The target is the TrfB transcriptional repressor protein domain-containing protein from Pseudomonadota: MQPLADMYRLPEEDFIRVADQTRMKERSLQVAREVLVEGRGLSEVGERHGMKRQQVLAIRNRFFAEYLQSSMFPPKWVRATVCAPQDLLEKFMVEVEQERIKYFSQKEG
The parent sequence at the outset is an antibody Fv, VH and VL, each numbered sequentially along its own chain: VH: QVQLVQSGAEVKKPGASVKVSCKASGYGFDKRLIHWVRQAPGQRPEWMGWIFPVFNLTKYSQKFQDRVNLTRDTSASTVFMELINLRFEDTAIYYCIRLPDVVPWGQGTLVTVSS VL: EIVLTQSPLSLPVTLGQPASISCRSSQDLLFSYGIYLLNWFQQRPGQSPRRLIYKATNRDSGVPDRFSGSGSGTDFTLRISRVEAEDIGVYYCMQDLSLTFTFGQGTRLEIK

Modelled complex:
Amino acid sequence: MQPLADMYRLPEEDFIRVADQTRMKERSLQVAREVLVEGRGLSEVGERHGMKRQQVLAIRNRFFAEYLQSSMFPPKWVRATVCAPQDLLEKFMVEVEQERIKYFSQKEG
Amino acid sequence: QVQLVQSGAEVKKPGASVKVSCKASGYGFDKRLIHWVRQAPGQRPEWMGWIFPVFNLTKYSQKFQDRVNLTRDTSASTVFMELINLRFEDTAIYYCIRLPDVVPWGQGTLVTVSS
Amino acid sequence: EIVLTQSPLSLPVTLGQPASISCRSSQDLLFSYGIYLLNWFQQRPGQSPRRLIYKATNRDSGVPDRFSGSGSGTDFTLRISRVEAEDIGVYYCMQDLSLTFTFGQGTRLEIK
Repeated sequence: MQPLADMYRLPEEDFIRVADQTRMKERSLQVAREVLVEGRGLSEVGERHGMKRQQVLAIRNRFFAEYLQSSMFPPKWVRATVCAPQDLLEKFMVEVEQERIKYFSQKEG
Repeated sequence: QVQLVQSGAEVKKPGASVKVSCKASGYGFDKRLIHWVRQAPGQRPEWMGWIFPVFNLTKYSQKFQDRVNLTRDTSASTVFMELINLRFEDTAIYYCIRLPDVVPWGQGTLVTVSS
Repeated sequence: EIVLTQSPLSLPVTLGQPASISCRSSQDLLFSYGIYLLNWFQQRPGQSPRRLIYKATNRDSGVPDRFSGSGSGTDFTLRISRVEAEDIGVYYCMQDLSLTFTFGQGTRLEIK
């Protein structure tokens, strides 16, 4: 089971858009893609690229931080896929959007 | 600052193919998307596909997917657009472009299809 | 596929007068809070298209301040506060919310 990996998953198009803009090197981009798009485990990707698990984690975190910044999400936000009652999801999404607005309004008005 | 330089104009017969090059300079081309767009006379620009050289990934317009092939040569910082089975309606100026940054379109390559 | 529809398709104007061009999208172009990925291009006769506006409202480098963009959601407008002779050409809206971007039909700006 990969609940933390799912929280950091990116659709391919979102990944490509960030990858086009980042200064990260090709090897780091390959590692990030395997984790964030393909959903591979951190240790598995580390073995494939001759890296320790913590190095892979650092690459994933760096890429995801650039995704959050370039997509106007607050830092340390995560993604998740949920199946839940529609009315609950609608209320939750309103609250999430209010938090995004609050963060960016305080930062620059 | 990225500059995109394309190969020169071509005249082709129906049924032939054309391969247009686009050389990037001043920036690592293997890290950036290159889009291909064409504009036939009097028409709006039309997206054909993109290539992301880092991953050798491509995506094609459904209209062109059976006839277009995008490739790369990382040693020459160049991407190529090949269009096969040319028709008269393929007469157009073909551009390579980078959209996420400041947009210098390539200078364009006129491909004329005539008998 | 995201379809962009421009209005009008032909726009005769008098020099020195304002001009407005509308672009309507088949889908909301919201990328993130406050950011809409709608661009405006100018194509002068015999030239390749040149970007004027990006992210709906931002003027590109070197674009005169008489050009401005506005709008949100599915409805966007390019305004020229005072039309000059050099502004003759075709104007296109374009979306890059999807990496499979599309253009509007174009609006031909002509001097009366």
Every structure described here, and every verdict on which design binds better, is computed from a predicted interface and not measured.

In CDR-H1 of the VH, what follows from two edits together, R to S at position 32 and L to V at position 33?
Result: the mutant ranks far worse, so the parent sequence stands. In the parent, VH R32 lies against the target's D20, while VH L33 touches I16 and D20 and makes a backbone hydrogen bond to D20. The mutant's pose is too uncertain to read new contacts from. A likely factor is that serine is short and uncharged beside the acidic D20, though the valine edit may share the blame.

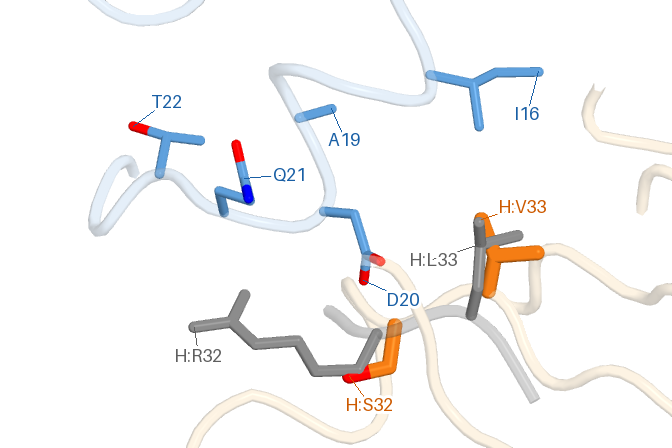
VH edits R to S at position 32 and L to V at position 33, with old side chains in gray, new ones in orange and the target's I16, A19, D20, Q21 and T22 in blue. Each close-up shows one of several predicted models, with close polar atoms joined by dashes; the text follows the consensus of the predictions, so the two can differ.

What if K becomes Y at position 31 of the VH, in CDR-H1, while S becomes A at position 98 of the VL, in CDR-L3?
Result: far worse in the prediction, and neither edit is kept. Both original residues make only marginal contact, VH K31 with the target's E26 and VL S98 with E13 and R17. The model does not settle on a reliable pose for the mutant, so the old contacts alone cannot explain so large a drop.

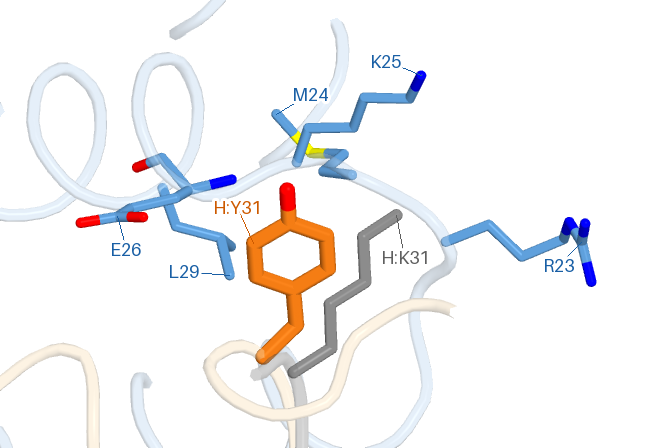
VH edit K to Y at position 31, shown with the target's R23, M24, K25, E26 and L29.

How does the design respond to D to R at position 30 of the VH, in CDR-H1, paired with L to V at position 99 of the VL, in CDR-L3?
Result: the mutant comes out behind the parent sequence. VH D30 has no steady partner, and R30 gains a salt bridge with the target's E26. On the other chain, VL L99 touches E13, I16 and R17; V99 keeps the backbone hydrogen bond to E13 but loses that side-chain contact. VH F55 also loses I16. Perhaps the smaller valine costs more than the new salt bridge returns, but the pair leaves this open.

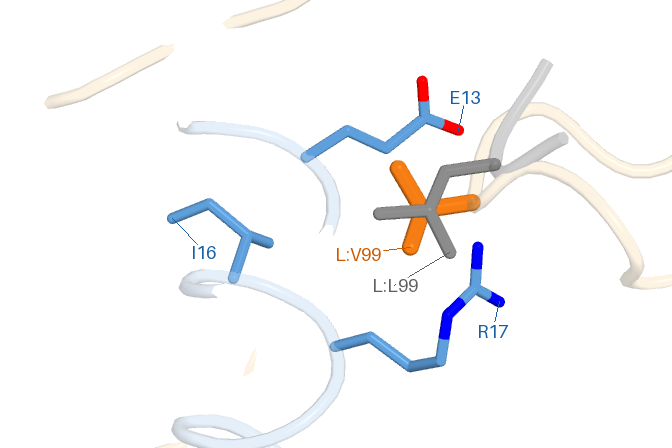
VL edit L to V at position 99, shown with the target's E13, I16 and R17.

Lysine and arginine are both positively charged. What does R to K at position 32 of the VH do on its own?
Result: it ranks far worse, and the parent sequence is unchanged. K32 still lies against the target's D20 and its side chain hydrogen-bonds to D20's backbone. VH W50 even gains I16, although VL Y33 loses the target's R100. These contacts do not account for the size of the fall. They do suggest that positive charge alone is not enough here.

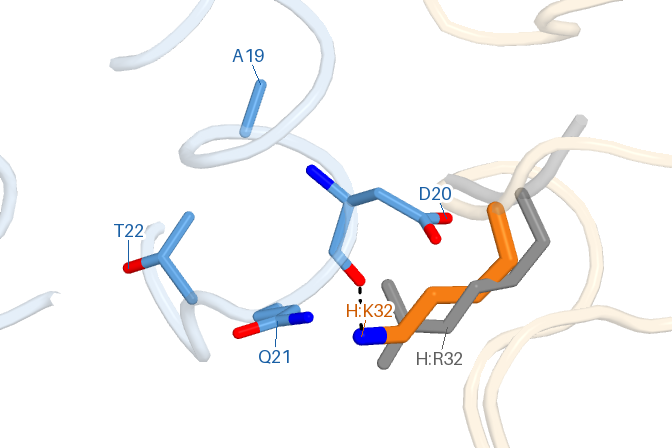
VH edit R to K at position 32, shown with the target's A19, D20, Q21 and T22.

And if VH position 32 goes from R to A, with D to S at position 101 in CDR-H3?
Result: again the mutant falls far behind in the prediction. Arginine's contact with the target's D20 is the main one at stake, since VH D101 only grazes Q21. No dependable pose emerges for the mutant. Alanine is small and uncharged, which plausibly leaves D20 without a partner, but the second edit cannot be excluded.

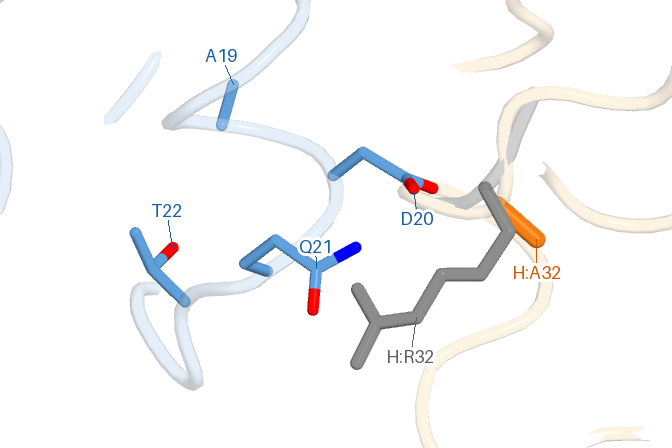
VH edit R to A at position 32, shown with the target's A19, D20, Q21 and T22.

Does R to K at position 32 of the VH fare differently alongside L to T at position 57, in CDR-H2?
Result: no, this mutant also ranks far worse. K32 hydrogen-bonds to the backbone of the target's D20 but no longer rests against that residue. T57 keeps slight contact with E12 and R33 and loses the touch on I16 that L57 had. VL S32 drops its hydrogen bond to the backbone of S71. With the lysine edit already far worse alone, the threonine's own share cannot be read.

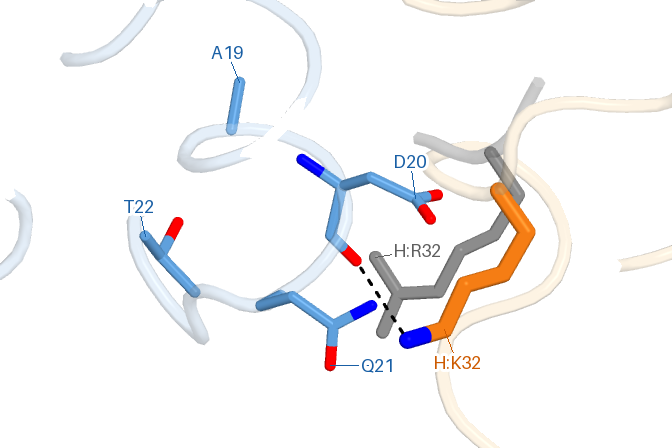
VH edit R to K at position 32, shown with the target's A19, D20, Q21 and T22.

What does P to R at position 100 of the VH, in CDR-H3, bring?
Result: the mutant ranks better, and the edit is carried forward into the parent sequence. P100 makes only slight contact with the target's D20 and Q21, whereas R100 settles against Q21. VH W50 gains contact with I16. A longer, polar side chain probably suits the polar Q21 better than a compact proline.

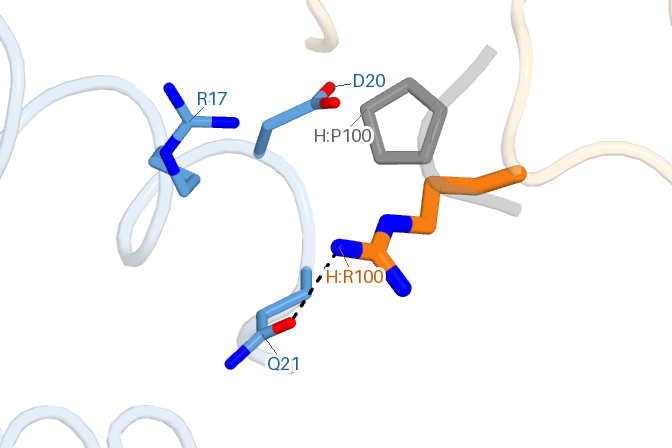
VH edit P to R at position 100, with the old binder laid onto the new pose, shown with the target's R17, D20 and Q21.

Two phenylalanines sit in CDR-H2 of the VH. What happens with F to E at position 52 and F to Y at position 55?
Result: the mutant ranks far worse, and both phenylalanines stay. F52 touches the target's I16, A19 and D20; F55 lies among F15, L29, Q30 and R33. The mutant has no pose worth interpreting. Glutamate puts negative charge where an aromatic ring met I16 and sat near the acidic D20, a plausible cause, but the tyrosine edit is not tested separately.

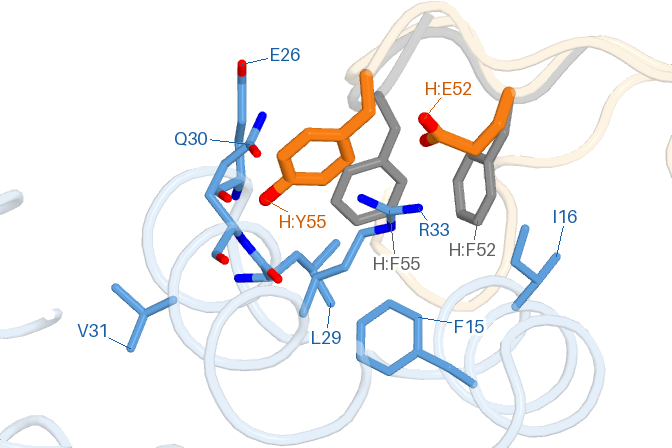
VH edits F to Y at position 55 and F to E at position 52, with the mutant laid onto the earlier design's pose, shown with the target's F15, I16, E26, L29, Q30, V31 and R33.

Turn to CDR-L1: what does Y to P at position 33 of the VL do?
Result: it comes out behind the parent sequence. Y33 contacts the target's E97 and R100. P33 still meets R100 but trades E97 for F73. One neighbor is exchanged for another, so the contacts give no clear reason for the loss.

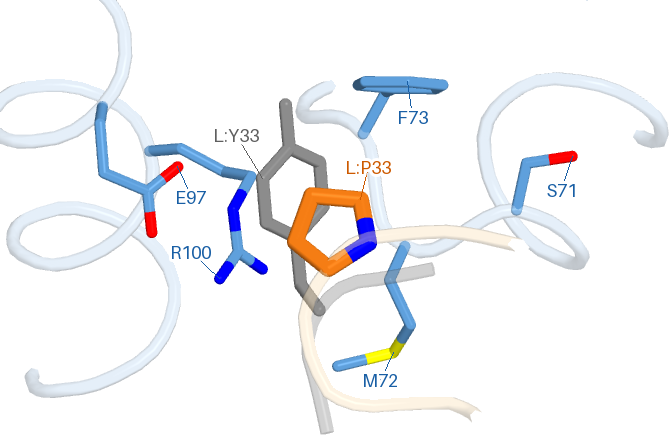
VL edit Y to P at position 33, shown with the target's S71, M72, F73, E97 and R100.

Can the VL take L to S at position 37, in CDR-L1, together with L to W at position 99, in CDR-L3?
Result: the prediction puts this mutant behind, and the parent sequence stays. S37 loses a faint touch on the target's R17. W99 contacts E12 and E13 but gives up I16 and the backbone hydrogen bond to E13. VL D96 and L97 lose their backbone hydrogen bonds to R17. Tryptophan's bulk may disturb this loop, though the serine edit came with it.

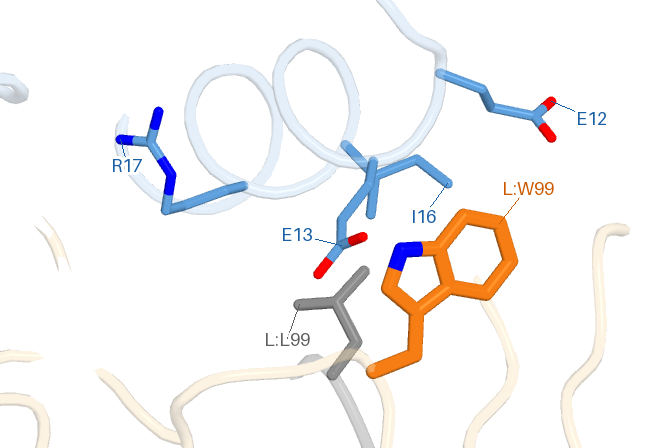
VL edit L to W at position 99, shown with the target's E12, E13, I16 and R17.

Back in CDR-H1, what if K becomes I at position 31 of the VH and L becomes G at position 33?
Result: the mutant ranks worse. K31 forms a salt bridge with the target's E26, and I31 finds no steady partner. G33 retains the backbone hydrogen bond to D20 but, with no side chain, gives up the contacts with I16 and D20. Both edits remove contact, so the loss cannot be assigned to either.

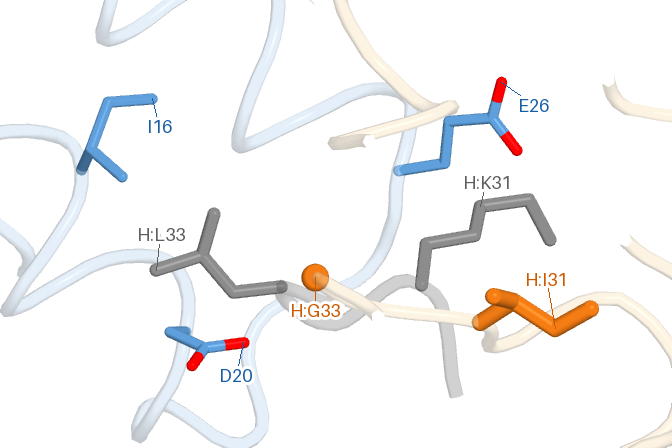
VH edits L to G at position 33 and K to I at position 31, shown with the target's I16, D20 and E26.

What comes of D to N at position 30 of the VH, in CDR-H1, with S to H at position 98 of the VL, in CDR-L3?
Result: this pair ranks better and joins the parent sequence. VH D30 had no steady partner; N30 hydrogen-bonds to the target's E26. VL S98 had only slight contact, while H98 hydrogen-bonds to E13. VH K31 also gains a hydrogen bond to the backbone of M24. Losing a negative charge near the acidic E26 probably helps, but neither edit is proven alone.

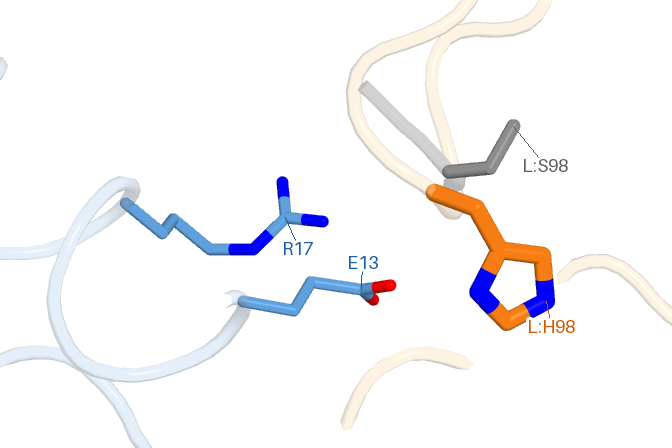
VL edit S to H at position 98, shown with the target's E13 and R17.

How does the new parent sequence take R to S at position 32 of the VH and F to L at position 52?
Result: the mutant comes out behind. R32 had reached the backbones of the target's D20 and T22; S32 keeps one hydrogen bond, to D20. L52 holds I16 but loses A19 and D20. VH K31 loses contact with K25 and E26, and VH L33 its backbone hydrogen bond to D20. Both replacements are smaller, which fits the shrunken contact.

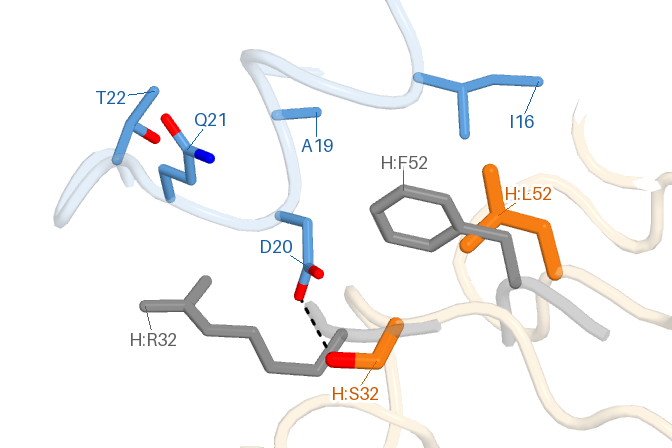
VH edits R to S at position 32 and F to L at position 52, shown with the target's I16, A19, D20, Q21 and T22.

What changes with Y to R at position 27 of the VH, in CDR-H1, and L to E at position 97 of the VL, in CDR-L3?
Result: next to nothing; the mutant ranks about level, and the parent sequence is retained. Neither Y27 nor R27 has a steady partner. VL L97 gives a backbone hydrogen bond to the target's R17, and E97 only brushes R17. Opposite charges might be expected to attract, yet no salt bridge is modelled.

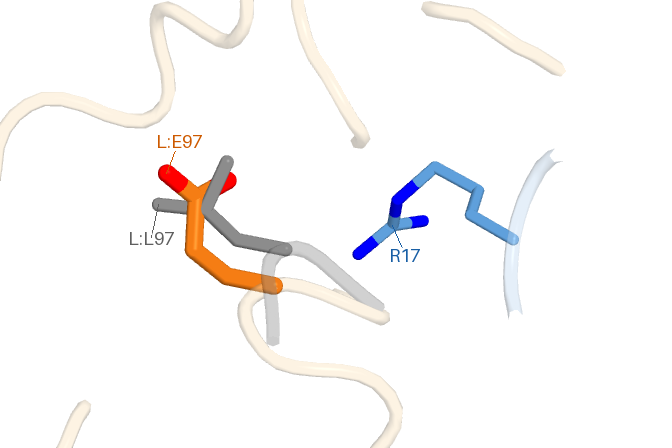
VL edit L to E at position 97, shown with the target's R17.

What do K to N at position 31 of the VH and Y to L at position 33 of the VL do together?
Result: the mutant comes out ahead in the prediction, and both edits are carried forward. VH N31 keeps the target's E26 and L29 but gives up K25 and the hydrogen bond to the backbone of M24. VL L33 keeps R100 and F104 while losing M72 and I101. Contacts shrink, so they do not explain the gain. One possibility is relief from placing lysine beside the target's like-charged K25.

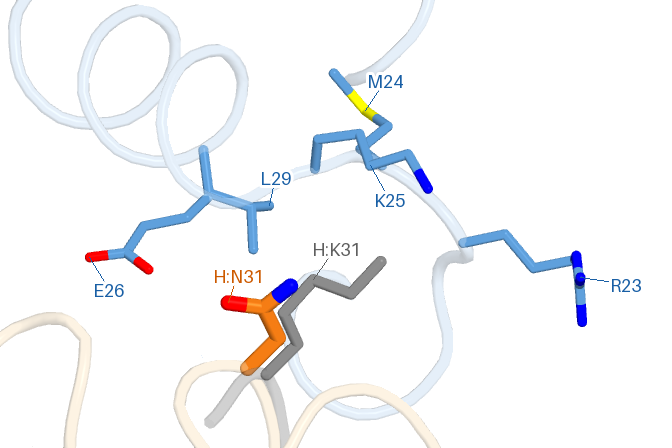
VH edit K to N at position 31, shown with the target's R23, M24, K25, E26 and L29.

With leucine now at position 33 of the VL, what about L to Q there and I to L at position 35, both in CDR-L1?
Result: the mutant ranks worse. Q33 has no steady contact, where L33 met the target's R100 and F104. L35 merely skims S71, where I35 touched M72. VL S32 loses its hydrogen bond to the target's R100, although VH R100 gains D20. Polar glutamine is probably a poorer match for F104 than leucine, but the edits are not separated.

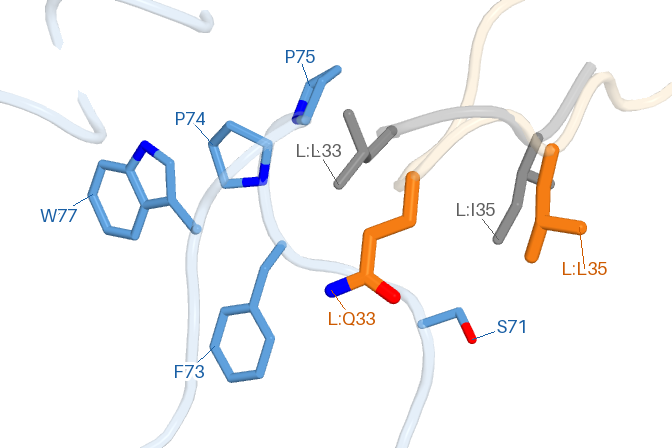
VL edits L to Q at position 33 and I to L at position 35, with the old binder laid onto the new pose, shown with the target's S71, F73, P74, P75 and W77.

Finally, what follows from L to H at position 33 of the VH and R to Y at position 100?
Result: it ranks far worse, and the parent sequence holds. H33 keeps L33's contacts with the target's I16 and D20, backbone hydrogen bond included, and Y100 makes the same slight contact with D20 and Q21 as R100. VH R32 and VL D96 even gain hydrogen bonds, to A19's backbone and to R17. The contacts do not explain the drop; polar histidine against I16 is one possible cost.

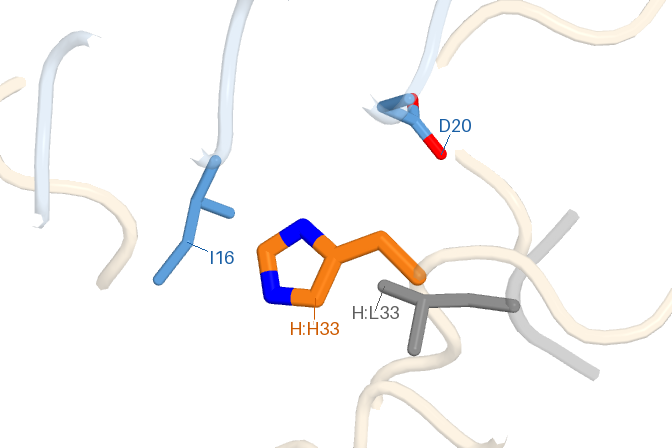
VH edit L to H at position 33, shown with the target's I16 and D20.

The best design is therefore the parent sequence carrying N30, N31 and R100 in the VH and L33 and H98 in the VL, and it ranks far better than the starting design: VH: QVQLVQSGAEVKKPGASVKVSCKASGYGFNNRLIHWVRQAPGQRPEWMGWIFPVFNLTKYSQKFQDRVNLTRDTSASTVFMELINLRFEDTAIYYCIRLRDVVPWGQGTLVTVSS VL: EIVLTQSPLSLPVTLGQPASISCRSSQDLLFSLGIYLLNWFQQRPGQSPRRLIYKATNRDSGVPDRFSGSGSGTDFTLRISRVEAEDIGVYYCMQDLHLTFTFGQGTRLEIK

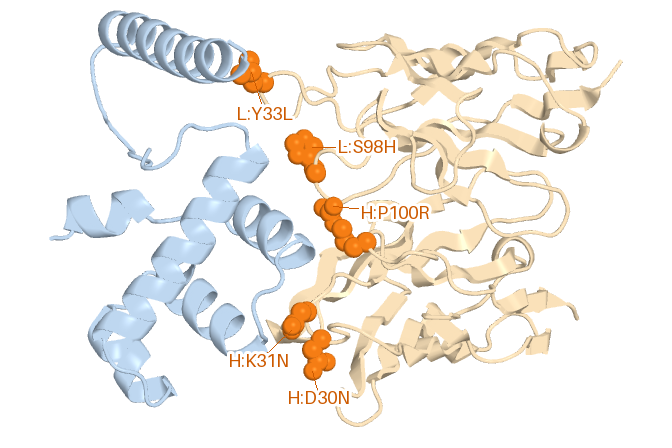
The whole final complex, with the target in pale blue, the binder in pale orange and the side chains that differ from the start as orange spheres.

What, then, do the predictions favor against this target? At VH position 32, keep arginine beside D20: lysine alone ranks far worse, and serine and alanine fall behind in combinations. At VH position 33, leucine suits I16, and valine, glycine and histidine all sit in losing pairs. Keep phenylalanine at VH positions 52 and 55, where aromatic rings meet I16, F15 and L29; an acid at 52 looks especially risky. Near E26, uncharged polar asparagine at VH positions 30 and 31 appears in the winning mutants, though never tested alone. At VH position 100, arginine beats proline by itself.

On the VL, leucine at position 99 touches E13, I16 and R17, and both smaller valine and larger tryptophan appear in losing pairs. Histidine at position 98 offers E13 a hydrogen bond, and leucine at position 33 meets R100 and F104; each arrived with a partner edit, so its own value is unsettled. Isoleucine at position 35, against M72, is best left alone. Above all, avoid trimming the side chains around I16 and D20, and do not count on a new salt bridge or a longer list of contacts to guarantee a better predicted rank.